# Mutations in a nanobody against a DUF1330 domain-containing protein

The target was a bacterial DUF1330 domain-containing protein.

Target sequence: MPAYWVARSKINDPVEYKKYTDQVPGIIAKFGGKVLARGGRFEIMEGPDKFQRFVVIEFPTFEQGVACFRSPEYDAAAKFRRQNGVGEVETIMVDAGDATK

Starting nanobody, numbered sequentially along its chain: EVQLVESGGGVVQPGGSLRLSCAASGFTVSDYFMYWYRQAAGIERELIAAIAQDGKISYVDSVKGRFTISRDNSENTMYLQMNSLRAEDTGLYYCAREIGAGDRVDDGAKDIWGQGTLVTVSS

Predicted structure:
Amino acid sequence: MPAYWVARSKINDPVEYKKYTDQVPGIIAKFGGKVLARGGRFEIMEGPDKFQRFVVIEFPTFEQGVACFRSPEYDAAAKFRRQNGVGEVETIMVDAGDATK
Amino acid sequence: EVQLVESGGGVVQPGGSLRLSCAASGFTVSDYFMYWYRQAAGIERELIAAIAQDGKISYVDSVKGRFTISRDNSENTMYLQMNSLRAEDTGLYYCAREIGAGDRVDDGAKDIWGQGTLVTVSS
């Protein structure tokens, strides 16, 4: 059952943030990820009005998505966005389907 | 089709100014991170300026205070105002857009590039 990496970001330093985003597509591909949304138009329908970047990535399984996020490769890339206030990022991993049934 | 076309390059003396344009088609410039790169002979392209979707801007140290990135959403165009030009600013200048999910099905895809405009700073 697929799972979704859902992220939102406030980018304070786009030049430094790009050092992270340049590496991410290759890492995601190694774990079978497929980008469903990245860049392009968005609208905040309600909630905090501080985020400028929204990303949705599909993984073949929840475990592959978590393994990607926790991989040494991703951790090394994410250093560029985590340091020096470059970005403020919120990421979740969520299983597909309706678990309320 | 997504396209980026740079213009405004030329030959200037040290201390001079140029304004580069990056005309975009097939997308709205304010929906994406947009970048300026330059490439001097024998060197890899280097990122020099970026503008985020919300207009947040940053520069590398070598151009801070001399270069200004901007955009005009009504013309769907990004600009680079270059002042106080130096010989080391000589090179090809490219604009780029971050690749989005719908642009290609290539998981290794990076930025979408223009063809570049040449800037020569010589006495």

All structures and outcomes were computed predictions, untested by experiment.

## I99P

The candidate carrying I99P was predicted to outperform the starting design in binding the target. In the binder's CDR3, I99 had made a backbone hydrogen bond to target R38. Proline only grazed R38, but binder G100 took over the bond and binder A109 settled against target P25. Proline restricts the backbone and may have favored a suitable loop shape. The mutation was carried forward.

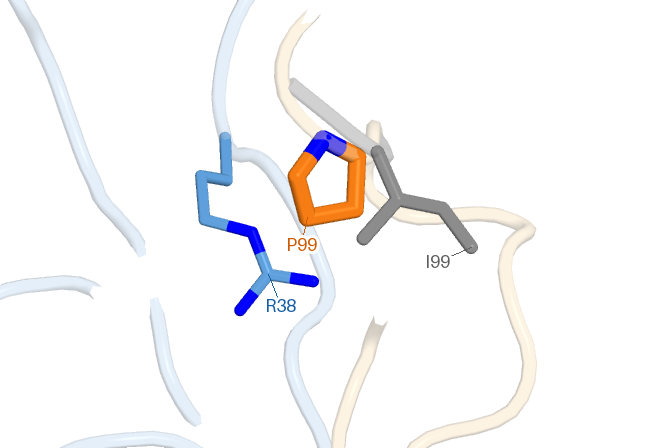
I99P beside target R38, with the old side chain gray, the new one orange and the target's residues blue. Each close-up shows one of several predicted models, with close polar atoms joined by dashes; the text goes by what most predictions agree on, which may be fewer bonds.

## D31N, Y32F, Y35T and K56M

With D31N, Y32F, Y35T and K56M, the modelled complex seemed about as tightly bound as before. In CDR1, N31 lost the backbone hydrogen bond to target G40, and framework Y37 let go of target K18. New packing may have compensated: binder M56 reached target P14, and binder F33 met target Y17 and K18. None of the mutations was kept.

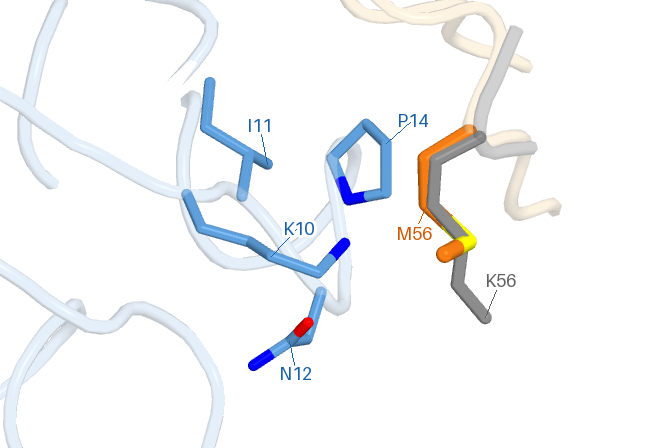
K56M with target K10, I11, N12 and P14.

## P99L

The P99L form was predicted to grip the target less tightly than the best design so far. Leucine restored this position's backbone hydrogen bond to target R38, while binder V105 replaced A109 against target P25. Regaining the bond brought no net benefit, suggesting that loop shape mattered more. Proline stayed.

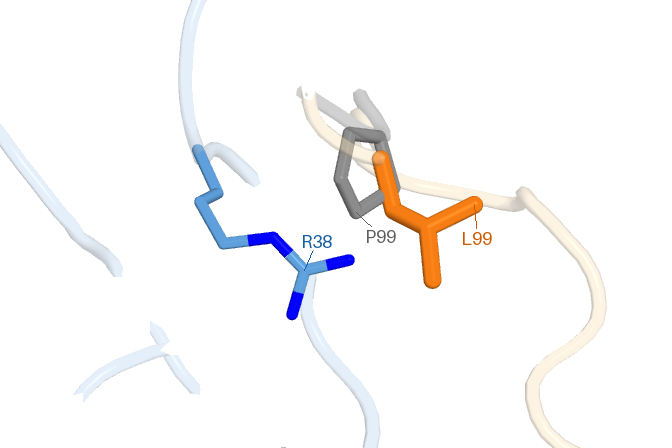
P99L beside target R38.

## Y32W

Y32W roughly retained the predicted affinity of the best design so far. Like tyrosine, this CDR1 tryptophan lay against target G39 and G40, so the larger ring found no new partner. Binder F33 gained contact with target Y17, while binder A101 lost a backbone hydrogen bond to target R38. The mutation was set aside.

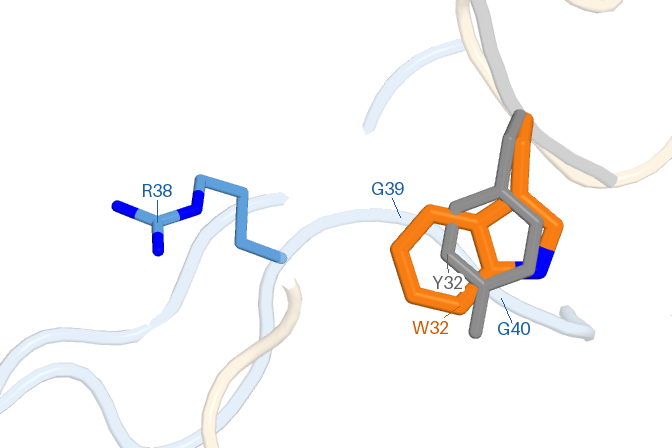
Y32W with target R38, G39 and G40.

## D54R

Swapped into the best design so far, D54R did not appreciably alter predicted binding. The CDR2 aspartate had rested against target Q52. Arginine kept that contact, packed against target F42 and hydrogen-bonded to its backbone, while binder Q53 engaged target G40 and F42. The contacts did not explain why these additions brought no gain, and D54 remained.

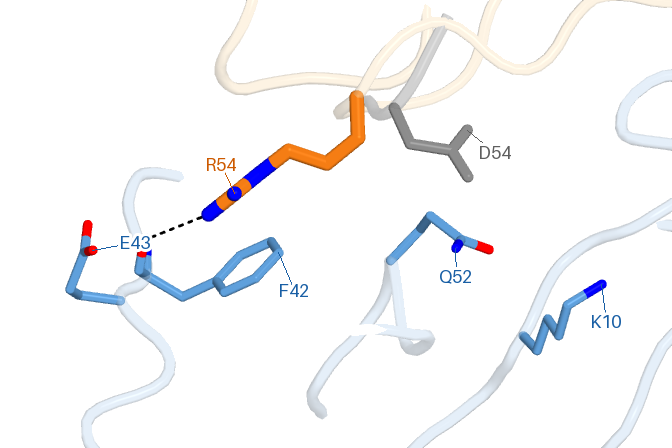
D54R with target K10, F42, E43 and Q52.

## I57L and P99R

With I57L and P99R, the binder was predicted to bind far less tightly. Position 57 in CDR2 lost only a glancing contact with target P14. Binder R99 made a backbone hydrogen bond to target R38 as G100 lost its own, and packing on target D13 and R53 thinned. Given the P99L result, removing proline was a likely contributor, although neither mutation was isolated. Both were discarded.

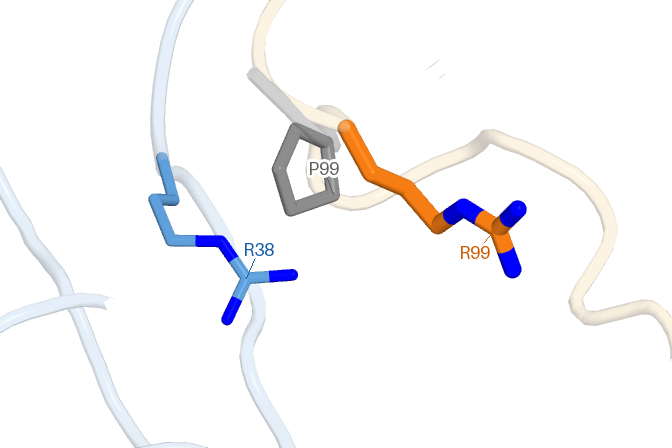
P99R beside target R38.

## A109M

The candidate carrying A109M roughly matched the best design so far in predicted binding. The longer CDR3 side chain kept its contact with target P25 and also reached target V35, but binder G100 and A101 lost their backbone hydrogen bonds to target R38. The gain and losses may have cancelled, and alanine stayed.

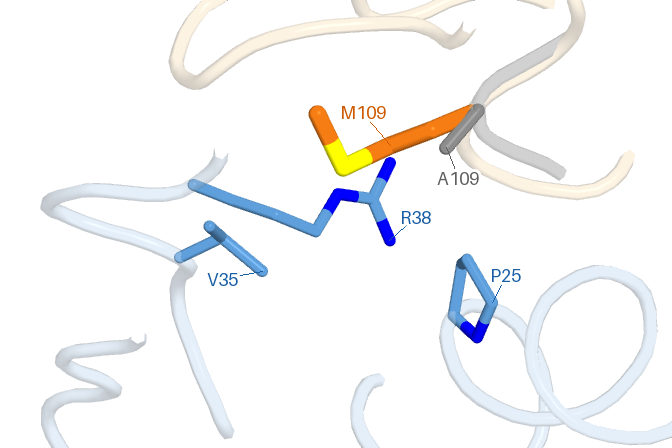
A109M with target P25, V35 and R38.

## S58T

With S58T, the modelled complex seemed far more loosely bound. In CDR2, S58 had nestled against target D13, P14 and V15, hydrogen-bonding to D13 and the backbone of V15. Threonine kept only the P14 contact, and more distant bonds from binder D31 to target G40 and from binder Y37 to target K18 also disappeared. Since threonine retains a hydroxyl, its extra methyl group probably did not fit. Serine was kept.

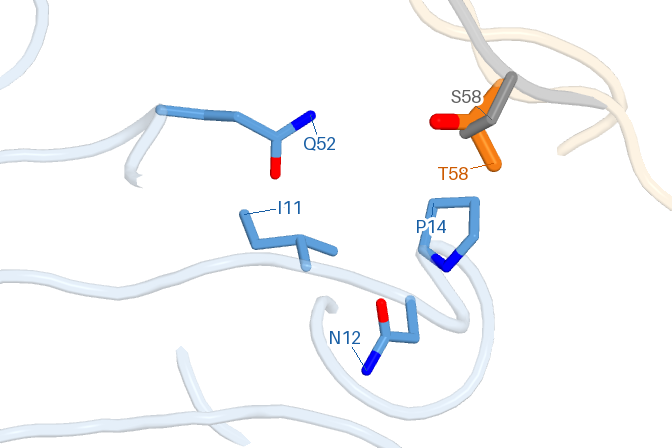
S58T with target I11, N12, P14 and Q52, the old binder laid onto the new pose.

## F33E and D54G

The form with F33E and D54G was predicted to grip the target more tightly. In CDR1, F33 had touched target I11, P14 and R53, whereas glutamate packed only against I11. In CDR2, G54 largely withdrew from target Q52, while binder A52 met target I11 and binder Q53 bonded to the backbone of target G40. Hydrogen bonds from binder Y37 and A101 were lost. An acid may have suited the surroundings of target R53, or glycine may have let CDR2 settle, but their effects were not separated. Both were carried forward.

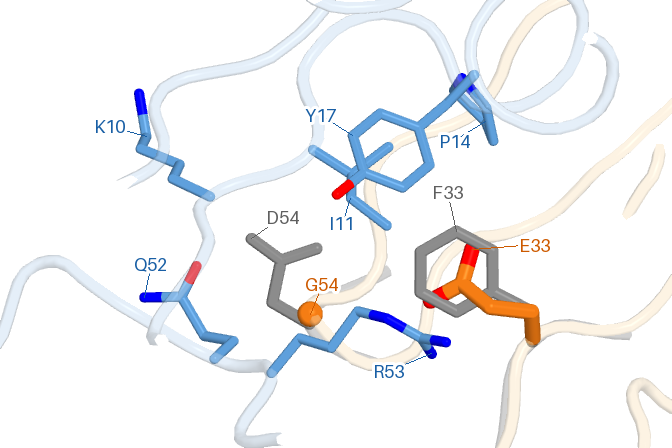
F33E and D54G with target I11, P14, Q52 and R53.

## S58F and A109V

S58F and A109V together sharply diminished predicted affinity relative to the best design so far. The binder could not be placed reliably, so no new contacts could be read. A phenyl ring could not supply serine's side-chain hydrogen bonds at target D13 and V15, a plausible cause, though valine near target P25 may have contributed. Neither was kept.

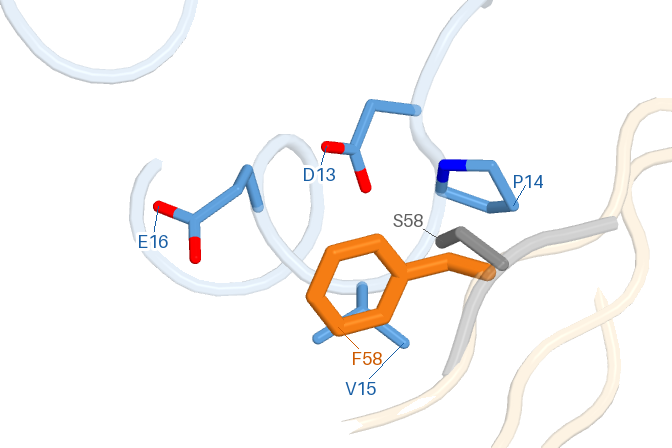
S58F with target D13, P14, V15 and E16, the variant laid onto the earlier design's pose.

## D31Y, Y32K, K56A and A109G

Introduced into the best design so far, D31Y, Y32K, K56A and A109G boosted predicted binding. Binder Y31 preserved the contacts with target G40 and R41, while K32 traded packing on target G39 and G40 for a hydrogen bond to the backbone of target R38. Binder A56 still touched target N12 but no longer I11.

In CDR3, G109 nearly lost contact with target P25, while G102 gained a backbone hydrogen bond with target V35 and D103 formed a salt bridge with target K34. Closer pairing of the loop with this strand may have driven the gain, which could not be assigned to any one mutation. All four were carried forward.

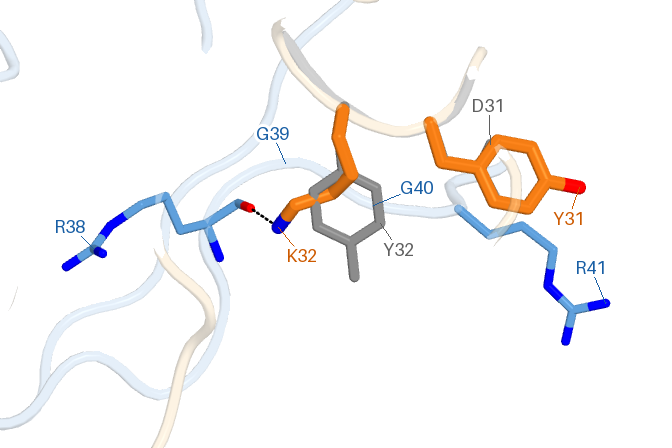
D31Y and Y32K with target R38, G39, G40 and R41.

## E33F and P99L

With E33F and P99L, the binder was expected to bind far less tightly. In the best design so far, E33 had by now formed a salt bridge with target R53, which phenylalanine exchanged for packing on target P14 and Y17. Binder L99 bonded to target R38 in place of G100, and binder D103 parted from target K34. Losing these charge pairs may have compounded the cost already seen for P99L alone. Both mutations were dropped.

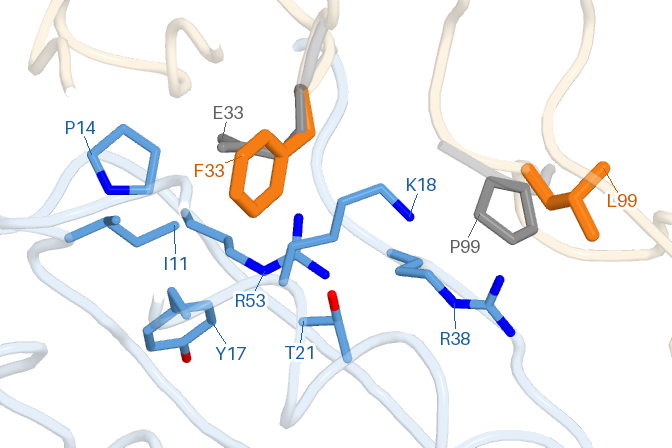
E33F and P99L with target I11, P14, Y17, R38 and R53.

## A56Y and G100D

The candidate carrying A56Y and G100D fell far short of the best design so far in predicted binding. Binder Y56 gained a hydrogen bond to target K10 and packing on target Q52. However, binder D100 and K32 lacked the earlier bonds to target R38, and Y31 left target G40. A side chain at position 100 may have distorted CDR3, though the tyrosine could also have been responsible. Neither was retained.

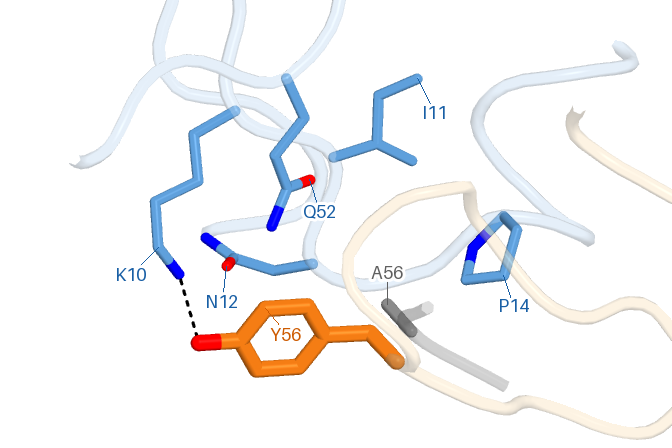
A56Y with target K10, N12 and Q52.

## E33L, S58W, G100K and G102V

With E33L, S58W, G100K and G102V, the computed complex seemed much more loosely bound. Binder L33 could not form the salt bridge with target R53, W58 lacked the hydrogen bonds to target D13 and V15, and V102 lost the backbone pairing with target V35. Binder K100 still bonded to target R38. Greasy side chains apparently substituted poorly for these polar links, and the set was discarded.

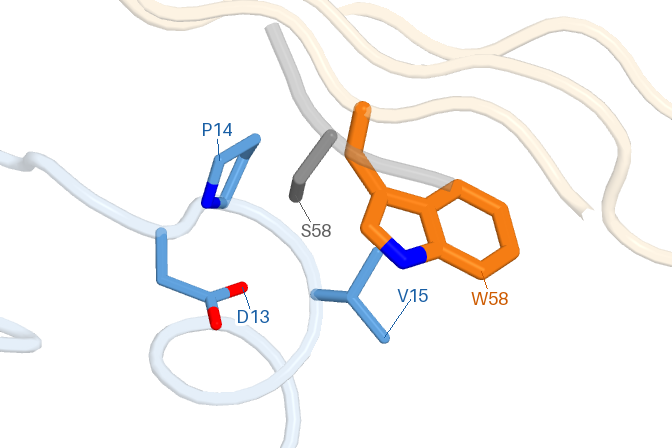
S58W with target D13, P14 and V15.

## A50W

The A50W form was predicted to grip the target far less tightly. The small CDR2 alanine had fitted against target P14 and V15. Tryptophan instead touched target I11 and P14, the binder shifted, and its E33 and A52 lost their packing on target I11. The ring was probably too bulky for this site, and alanine stayed.

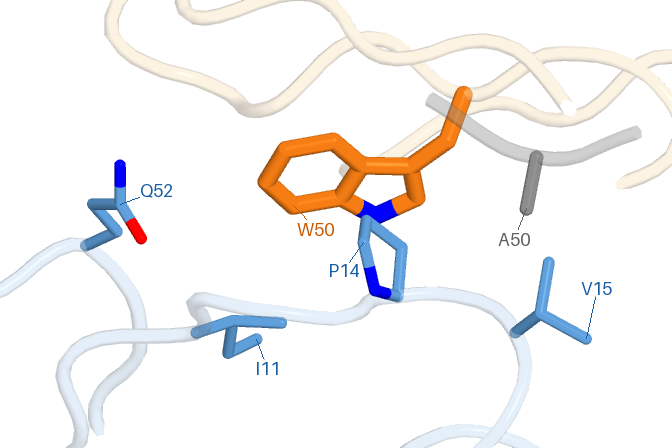
A50W with target I11, P14, V15 and Q52.

## Y35T, I51Y, A56V and G102F

Together, Y35T, I51Y, A56V and G102F greatly diminished predicted affinity. Previously, binder Y35 had rested on target K18, A56 on target N12, and G102 had paired with target V35, while I51 only brushed target P14. No dependable arrangement emerged for this candidate, so contacts could not identify the cause. None of the mutations was kept.

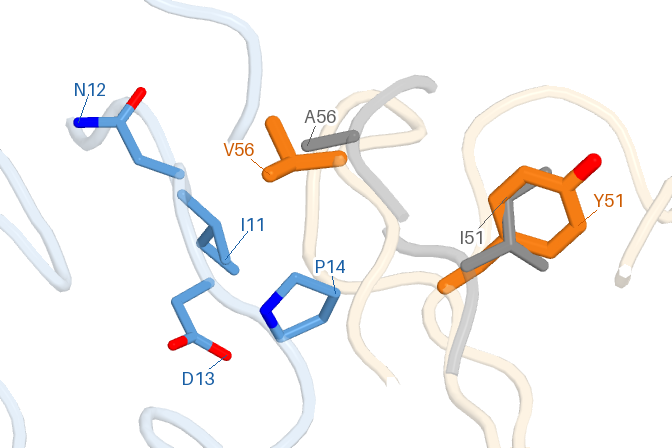
A56V and I51Y with target I11, N12, D13 and P14, the variant laid onto the earlier design's pose.

## D31Y, Y32K, F33E, D54G, K56A, I99P and A109G combined

The best design overall carried these seven mutations. It was predicted to bind far better than the starting nanobody, with a confidently modelled interface.

Final sequence: EVQLVESGGGVVQPGGSLRLSCAASGFTVSYKEMYWYRQAAGIERELIAAIAQGGAISYVDSVKGRFTISRDNSENTMYLQMNSLRAEDTGLYYCAREPGAGDRVDDGGKDIWGQGTLVTVSS

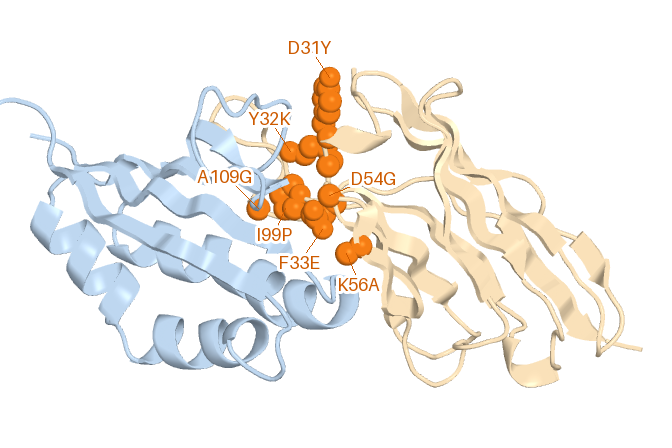
The final complex, with the target pale blue, the binder pale orange and the side chains that differ from the start as orange spheres.

The predictions favored small binder residues facing target D13, P14 and V15: serine at 58 for hydrogen bonding and alanine at 50 for close packing. Enlarging either alone was very costly. In CDR3, they favored proline at 99 over isoleucine or leucine. Glycines at 100 and 102 bonded through their backbones to target R38 and V35, and replacing them fared badly, although only in combination with other mutations.

The favored design also set acids against the target's basic residues, with binder E33 and E98 at target R53, D103 at target K34, and D111 at target K18. Binder Y35, Y37 and L47 packed around that last lysine, while Y31, K32 and Q53 hydrogen-bonded to the target backbone at R38 and G40. Larger side chains tried singly at binder positions 32, 54 and 109 brought no gain. Overall, the predictions favored preserving backbone bonds and charge pairs, keeping the CDR3 proline, and avoiding bulk at positions 50 and 58.